Side-chain substitutions in an antibody Fv directed at SdhE

The target is the FAD assembly factor SdhE from Pseudomonadota: MSELNKLRWRCRRGTLELDLMLTRYLENGFLSAKPEEQQAFLQLLDCEDTDLMHFLMGEGVPTHSALAALVGKIRILPVRQ

The starting design is an antibody Fv: VH: EVQLVQSGAEVKKPGESLKISCKGSGYTFTDYAIGWVRQMPGKGLEWMGIILSSLSYIRYSPSFQGQVTISADKSITTAYLQWSSLKASDTAMYYCARRSRPGSQFAVDLWGQGTLVTVSS VL: DIVMTQTPLSSPVTLGQPASISCRSSQSVSFSSKYNYLSWLQQRPGQPPRLLIYEASKRASGVPDRFSGSGAGTDFTLKISRVEAEDVGVYYCMQLFQTEATFGGGTKVEIK

Structure prediction before any mutation:
């Protein structure tokens, strides 16, 4: 299974909104992102679903700055793309 | 105008294949997921699955996994629902529906007119 | 799967009188009290479904203000303050929380 396919599986959280937001970022933003942002995405995917819901569906903000910047980007895609 | 237009009614025999279509127009098709919904005669609504064509994201409800194929051709802004071998129990009205963009409203806000599929000997 | 149970199954109503429809889910379809992944649909006779209410309480564009939704978690209500002839049809609740959406069984509203 390719590395990208493994990431697609990790984007499948069972919550429809999370699935769509994470998959949208993976397909449209991940490959063109700088390595630091790519690492932040891997760290985001390691979060528990409750934390992901707070960050992407609610108003939670991660304390780690790279993760916070990424969350902001994922929430607005494709608004300015 | 923003709309989903489905292919016309079908009368088929058991064992035949079928592919019905749902064409989106008046909006950016690749920004919105398309779901498929079955309504058997005199019955309620059943979610079959969803596709977001820009992402190749496809998910089926467990009851429909392996029973149908959902696909899309984004170049003609069209989603498809497909059977390889129809059964009489596939007789139903089939709707496509547009799901709001991720990160916006949490709704299915646009519906096609329906495609009646009749499968009988 | 999240099971959606609607009551009543049938709601005959005199024109101009209110109607109230209940939807209960087997699991919470709310992320918090603010984020409710519950929609109400209307299906008039011979027509496709139409969105009435999303996020439990928000009216879709073009929906008259006689339709209102409320609730959170597992218990939701759709109210029609004054039923009109055009409101005849079947109403469905629908959860959009899980990847597999599910519908309630429907409530038929009819004029008696």
């Amino acid at each position: 299974m390719s590395e990208l396919n493994k990431l697609r599986w990790r984007c499948r959280r069972g919550t429809l909104e999370l699935d769509l937001m994470l998959t949208r970022y993976l397909e449209n933003g991940f490959l063109s992102a700088k390595p630091e942002e790519q690492q932040a995405f891997l760290q985001l995917l390691d979060c528990e679903d409750t934390d992901l819901m707070h960050f992407l569906m609610g108003e939670g903000v991660p304390t780690h700055s790279a993760l916070a910047a990424l969350v902001g980007k994922i929430r607005i895609l494709p608004v300015r793309q | 105008e923003v709309q989903l237009v489905q292919s016309g009614a079908e009368v088929k025999k058991p064992g035949e294949s079928l592919k019905i279509s749902c064409k989106g127009s008046g909006y950016t098709f690749t920004d919105y997921a398309i779901g498929w919904v079955r309504q058997m005669p005199g019955k309620g609504l059943e979610w079959m699955g969803i596709i977001l064509s820009s992402l190749s994201y496809i998910r089926y409800s467990p009851s429909f996994q392996g029973q149908v194929t959902i696909s899309a051709d984004k170049s003609i802004t069209t989603a498809y629902l497909q059977w390889s071998s129809l059964k009489a129990s596939d007789t139903a009205m089939y709707y496509c529906a547009r799901r709001s963009r991720p990160g916006s409203q949490f709704a299915v806000d646009l519906w096609g007119q329906g495609t009646l599929v009749t499968v009988s000997s | 799967d999240i099971v959606m149970t609607q009551t009543p199954l049938s709601s005959p109503v005199t024109l101009g009188q209110p109607a109230s429809i209940s939807c209960r889910s087997s699991q919470s379809v709310s992320f918090s009290s603010k984020y409710n992944y519950l929609s109400w649909l209307q299906q008039r006779p011979g027509q496709p479904p139409r969105l009435l209410i999303y996020e439990a309480s928000k009216r879709a564009s073009g929906v008259p203000d006689r339709f209102s939704g409320s609730g959170a978690g597992t218990d939701f209500t759709l109210k029609i303050s004054r039923v009109e002839a055009e409101d005849v049809g079947v109403y469905y609740c629908m959860q959009l929380f899980q990847t597999e959406a599910t519908f309630g069984g429907g409530t038929k509203v009819e004029i008696k």

The site on SdhE comprises a helical stretch from Leu16 to Asn28, the preceding loop residues Arg12, Gly14 and Thr15, and a second helical patch of Thr50, Met53, His54 and Met57, with Glu59 in the loop beyond. Binder residues are labelled VH or VL, and numbering is sequential along each chain. All structures and effects on binding described here are computed predictions, not laboratory measurements.

The first design carries VH I58L in CDR-H2, where Ile58 only grazes SdhE Arg12. Predicted affinity is essentially unchanged, and the starting design remains the running best. The leucine has no lasting contact with the target, which suggests that exchanging similar side chains at this peripheral position matters little.

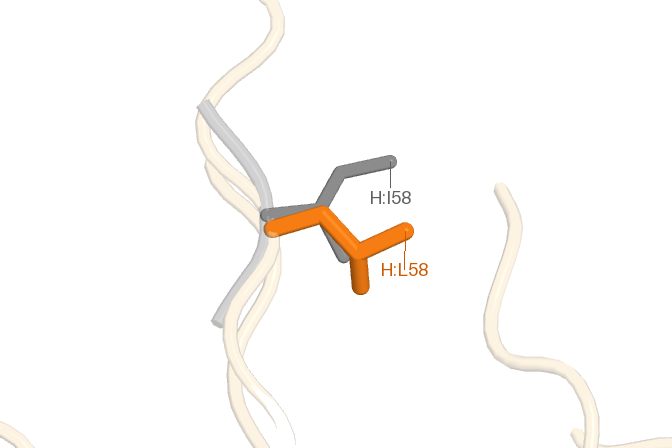
VH I58L, with the old side chain in gray and the new in orange; target residues, blue in close-ups, are too distant to appear here. Only one of the repeated predictions is pictured each time, with dashes for its possible hydrogen bonds; the description keeps to bonds found in a majority of the models.

VH L55N and Y57V are made together in CDR-H2. Leu55 rests against SdhE Thr23, Arg24 and Glu27, while Tyr57 lies along target Asp19, Leu20 and Thr23 and hydrogen-bonds to Asp19. The design is predicted to bind more weakly and is dropped. It cannot be placed reliably on the target. Valine lacks the reach and hydroxyl of tyrosine, and asparagine is more polar than leucine, so either could loosen the fit along the helix.

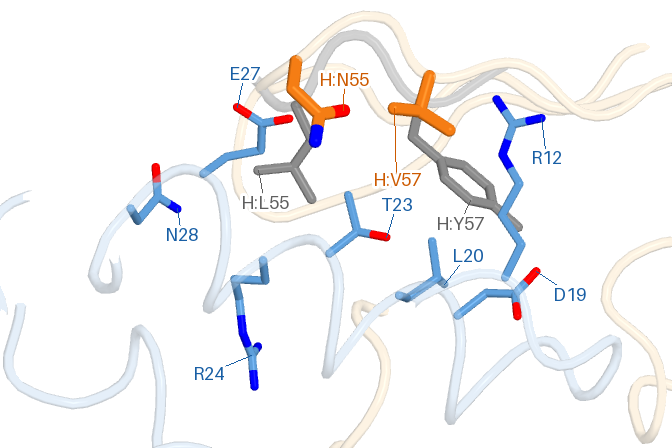
VH L55N and Y57V overlaid on the earlier pose, near SdhE Asp19, Leu20, Thr23, Arg24 and Glu27.

In CDR-H3, VH R101V replaces an arginine with no stable target contact, and VH P102I replaces a proline that sits against SdhE Leu20. Predicted affinity decreases, and neither is kept. The binding geometry is uncertain; adjacent beta-branched residues may alter the shape of the loop.

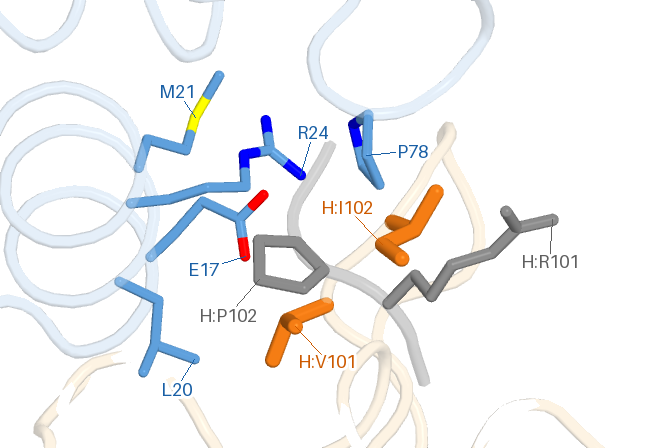
VH R101V and P102I on the earlier pose, with SdhE Glu17, Leu20, Met21 and Arg24.

VH A107V and VL A101P change alanines in CDR-H3 and CDR-L3, neither in steady contact with SdhE. The pair is computed to be unfavorable and is discarded. No dependable pose emerges, and direct contacts do not explain the loss.

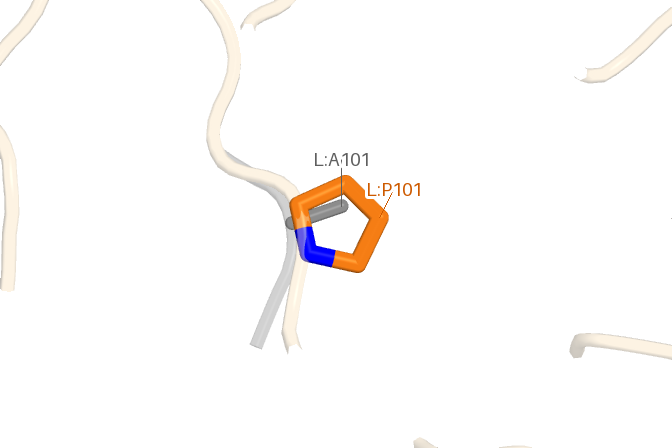
VL A101P on the earlier pose, with no target residue near enough to draw.

The next design combines VH D31L, at a CDR-H1 position without a persistent contact, with VH Y57K, at the tyrosine that meets SdhE Asp19, Leu20 and Thr23. The modelled interface deteriorates, so the running best stands. The new contacts are unresolved. Lysine could in principle pair with target Asp19, but it probably replaces the flat aromatic surface poorly, and D31L may carry its own cost.

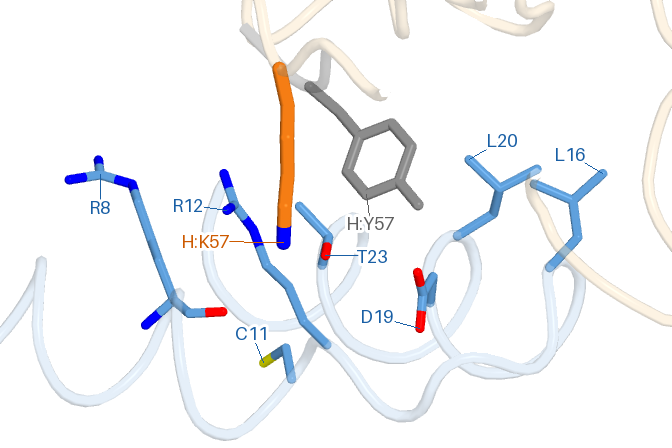
VH Y57K on the earlier pose, beside SdhE Arg12, Asp19, Leu20 and Thr23.

VL T99D alters CDR-L3, where Thr99 hydrogen-bonds to the backbone of SdhE Gly14 and to target Asp19. The design is predicted to bind more weakly, and threonine is retained. Although the new pose is uncertain, a plausible reason is that aspartate removes a hydroxyl donor and brings a negative charge close to target Asp19.

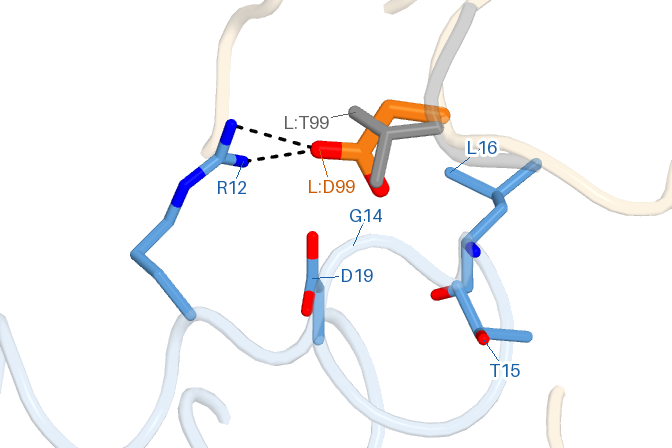
VL T99D with SdhE Arg12, Gly14, Thr15, Leu16 and Asp19.

VH D31G is paired with VH L55H. The aspartate has no regular partner on the target, whereas the leucine contacts SdhE Thr23, Arg24 and Glu27. Predicted affinity falls, and both are set aside. The complex has no well-defined arrangement. A polar imidazole may suit the carbon-rich parts of those target side chains less than leucine does, though glycine could also make CDR-H1 more mobile.

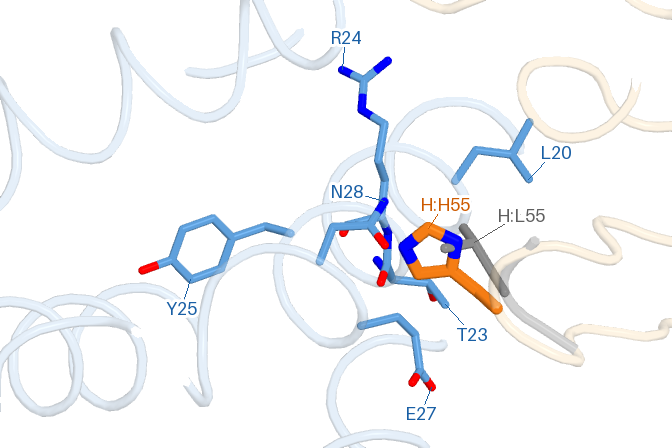
VH L55H on the earlier pose, facing SdhE Thr23, Arg24, Glu27 and Asn28.

VH P102N and VL F97S change the proline beside SdhE Leu20 and a phenylalanine that touches target Met53 and shares a backbone hydrogen bond with target Leu16. This combination is computed to be unfavorable and is not carried forward. Neither new residue can be located with confidence, but small polar side chains plausibly match these hydrophobic surfaces poorly.

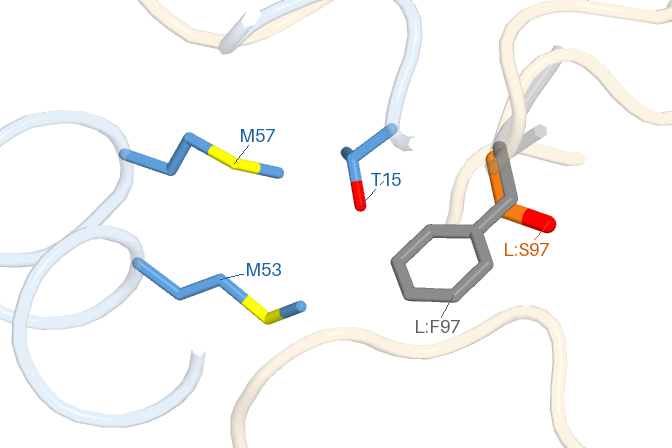
VL F97S on the earlier pose, with SdhE Thr15, Met53 and Met57.

VH S104K replaces a serine in glancing contact with SdhE Glu17, and VL T99M replaces the threonine bonded to target Gly14 and Asp19. The modelled interface deteriorates, leaving the starting design as the running best. The pose is too uncertain to show whether lysine reaches target Glu17. Loss of the threonine hydroxyl is a possible cause shared with VL T99D, although it is not isolated here.

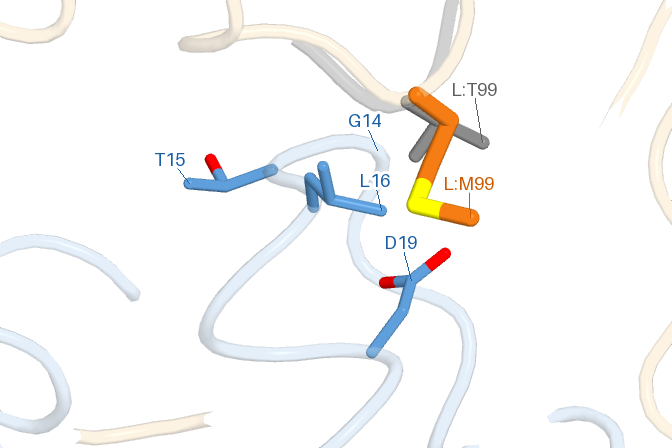
VL T99M with SdhE Gly14, Thr15, Leu16 and Asp19.

VL Y35R changes a CDR-L1 tyrosine that lies against SdhE Gly58. Predicted affinity stays about level, and the substitution is not adopted. Arginine hydrogen-bonds to the backbone of target Met57, apparently trading one interaction for another of similar worth.

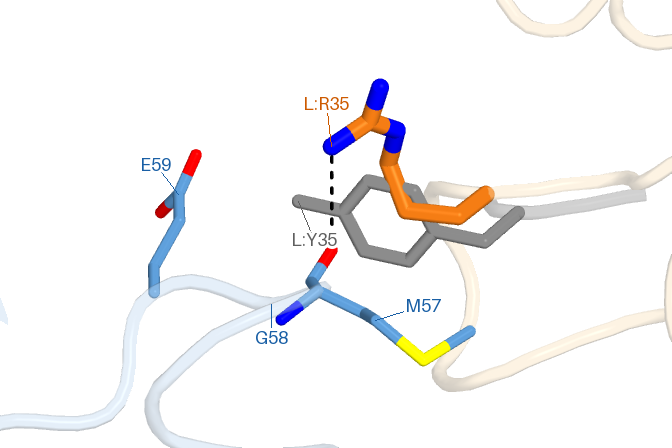
VL Y35R with SdhE Met57, Gly58 and Glu59.

VH P102L and VL F97L return to the proline at SdhE Leu20 and the phenylalanine at target Leu16 and Met53. The design is predicted to bind more tightly and becomes the running best. VH Leu102 has no stable target contact, and VL Leu97 only brushes SdhE Gly14 and Thr15. Elsewhere, VL Thr99 gains contact with target Leu16, while VL Tyr37 loses target Met57. The leucines' own contacts do not account for the gain. They may let the loops settle differently while staying hydrophobic, unlike the earlier asparagine and serine, but neither can be credited alone.

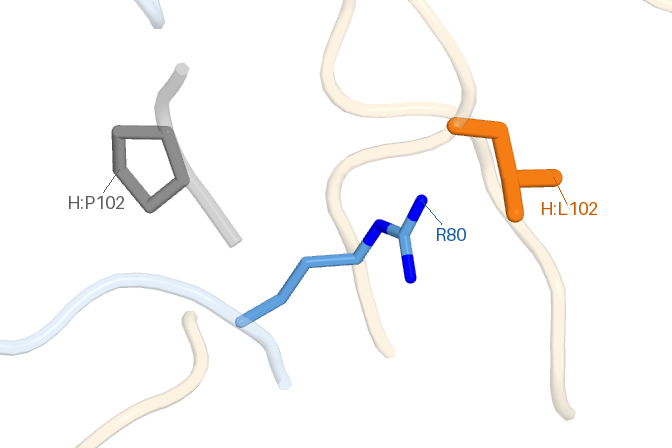
VH P102L near SdhE Arg80, with the old binder overlaid on the new pose.

On this background, VL T99I replaces a threonine that now rests against SdhE Leu16 and hydrogen-bonds to target Asp19 and the backbones of target Gly14 and Leu16. Predicted affinity decreases sharply, and the substitution is rejected. No reliable pose remains. Isoleucine keeps the beta branch but is larger and lacks the hydroxyl, so together with the aspartate and methionine designs it points to a need for a small hydrogen-bond donor.

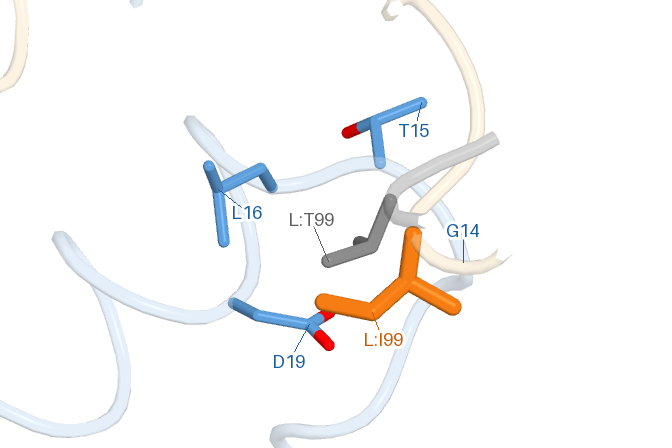
VL T99I with SdhE Gly14, Thr15, Leu16 and Asp19.

VH R101I is combined with VL F31W. In the running best, the arginine contacts SdhE Met57 and Arg80, and the phenylalanine contacts target Met53. The design is predicted to bind much more weakly and is dropped. Its placement on SdhE is undetermined. Isoleucine may be too short to stand in for arginine, or the larger indole may crowd the methionine patch.

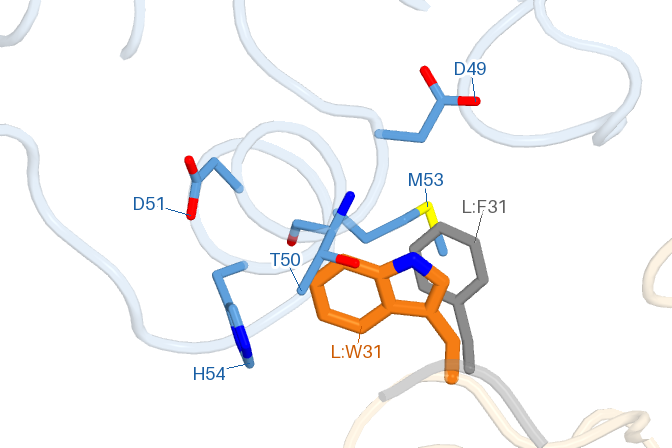
VL F31W on the earlier pose, near SdhE Thr50, Met53 and His54.

VH D31Y is made alone, at an aspartate that now lightly touches SdhE Arg24, Pro78 and Val79. The modelled interface deteriorates markedly, so aspartate stays. The tyrosine cannot be positioned reliably, and such faint original contacts do not explain so large an effect. Since the leucine and glycine designs also lose ground, the aspartate may contribute through its charge or through loop shape.

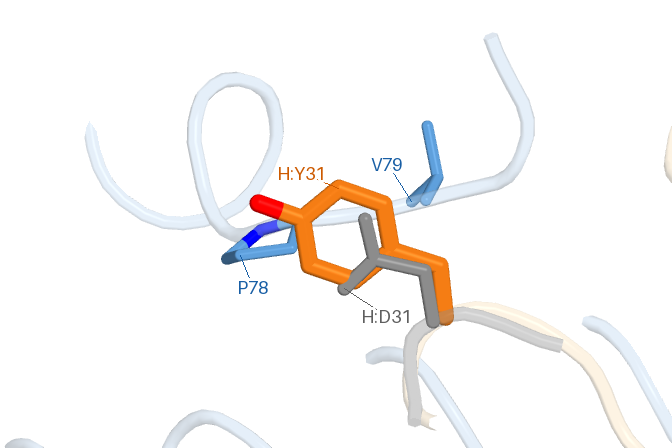
VH D31Y on the earlier pose, with SdhE Pro78 and Val79.

VH R101A shortens the arginine that meets SdhE Met57 and Arg80, while VL S32G changes a serine with no consistent target contact. The pair is computed to be unfavorable and is not kept. Alanine just reaches target Leu20, glycine makes no steady contact, and VH Leu55 loses target Glu27. Every design that removes VH Arg101 fares worse, suggesting that its length or charge is useful, although each includes a second substitution.

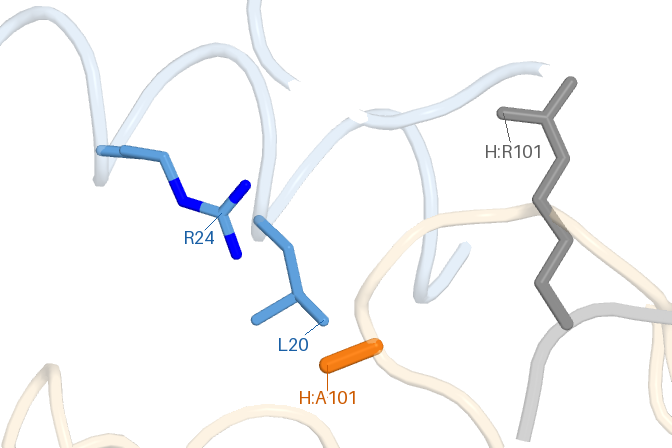
VH R101A near SdhE Leu20 and Arg24, with the old binder overlaid on the new pose.

VL Y37F removes the hydroxyl from a CDR-L1 tyrosine that currently lies against SdhE Met53. Predicted affinity increases, making this the running best. The phenylalanine contacts target Met57, and VL Thr99 gives up its packing against target Leu16. A wholly nonpolar ring probably suits the methionines better, since a hydroxyl is costly to bury without a partner.

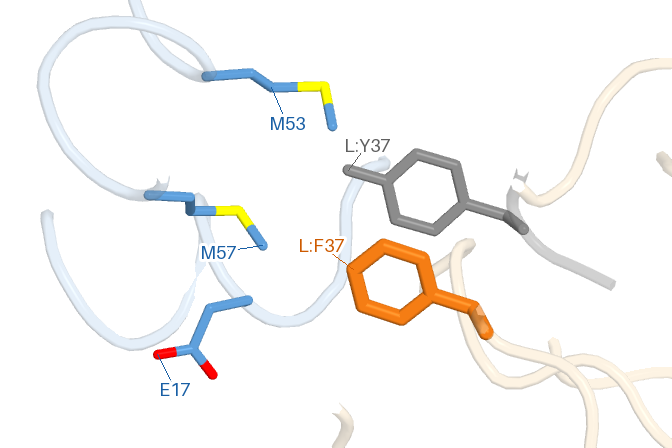
VL Y37F with SdhE Glu17, Met53 and Met57.

VH L55I and R99K are introduced together. Leu55 contacts SdhE Thr23, Arg24 and Glu27, while Arg99 forms a salt bridge with target Glu17 and touches target Leu16 and Gln81. The modelled interface improves, and both are carried forward. Isoleucine keeps the same partners, and lysine preserves the salt bridge while lying against target Leu16 and Leu20. The pose shifts: VH Leu52 gains target Leu20, VH Phe106 gains target Met57 as VL Phe37 loses it, and VL Tyr35 reaches target Glu59. Similar chemistry in a different shape may allow a closer overall fit, though the two contributions cannot be separated.

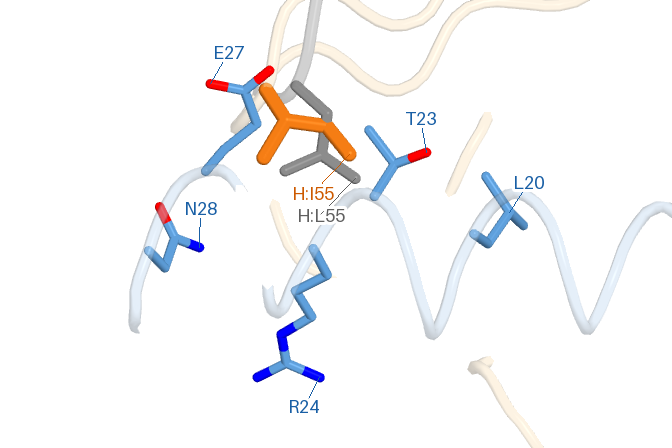
VH L55I with SdhE Leu20, Thr23, Arg24, Glu27 and Asn28.

The best design overall carries VH L55I, R99K and P102L with VL Y37F and F97L. Its interface is modelled with confidence, and it is predicted to bind far more tightly than the starting design.

Its sequence is: VH: EVQLVQSGAEVKKPGESLKISCKGSGYTFTDYAIGWVRQMPGKGLEWMGIILSSISYIRYSPSFQGQVTISADKSITTAYLQWSSLKASDTAMYYCARKSRLGSQFAVDLWGQGTLVTVSS VL: DIVMTQTPLSSPVTLGQPASISCRSSQSVSFSSKYNFLSWLQQRPGQPPRLLIYEASKRASGVPDRFSGSGAGTDFTLKISRVEAEDVGVYYCMQLLQTEATFGGGTKVEIK

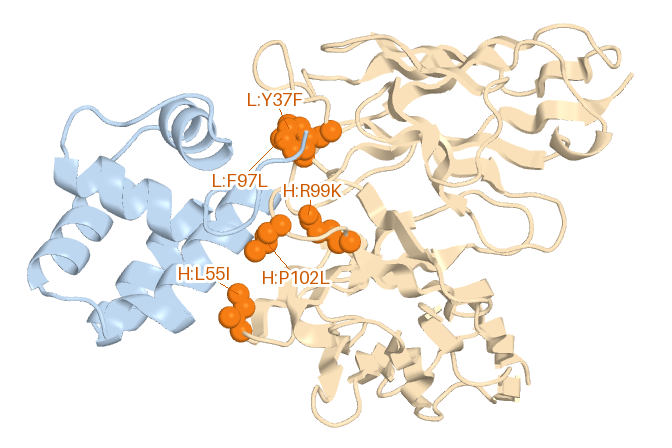
The whole final complex, with SdhE in pale blue, the binder in pale orange and side chains that differ from the start as orange spheres.

The predictions favor nonpolar cover over both helical patches of SdhE. On the first, VH Ile50 and VL Leu96 meet target Leu16, VH Leu52 and Leu102 meet target Leu20, and an aliphatic residue at VH position 55 lies along target Thr23, Arg24 and Glu27. On the second, aromatic rings at VL positions 31, 35 and 37 and VH position 106 cover target Met53 and Met57, with phenylalanine preferred to tyrosine at VL position 37. Polar anchors accompany this packing: a positive charge at VH position 99 for target Glu17, VH Tyr57 for target Asp19, the backbone of VL Leu97 for target Leu16 and, best supported by single substitutions, VL Thr99 for target Gly14 and Asp19.

The predictions disfavor acidic or larger nonpolar replacements for VL Thr99, and tyrosine in place of VH Asp31. With less certainty, because the evidence comes from paired substitutions, they also argue against removing VH Tyr57 or Arg101, enlarging VL Phe31, and placing polar side chains at VH positions 55 and 102 or VL position 97.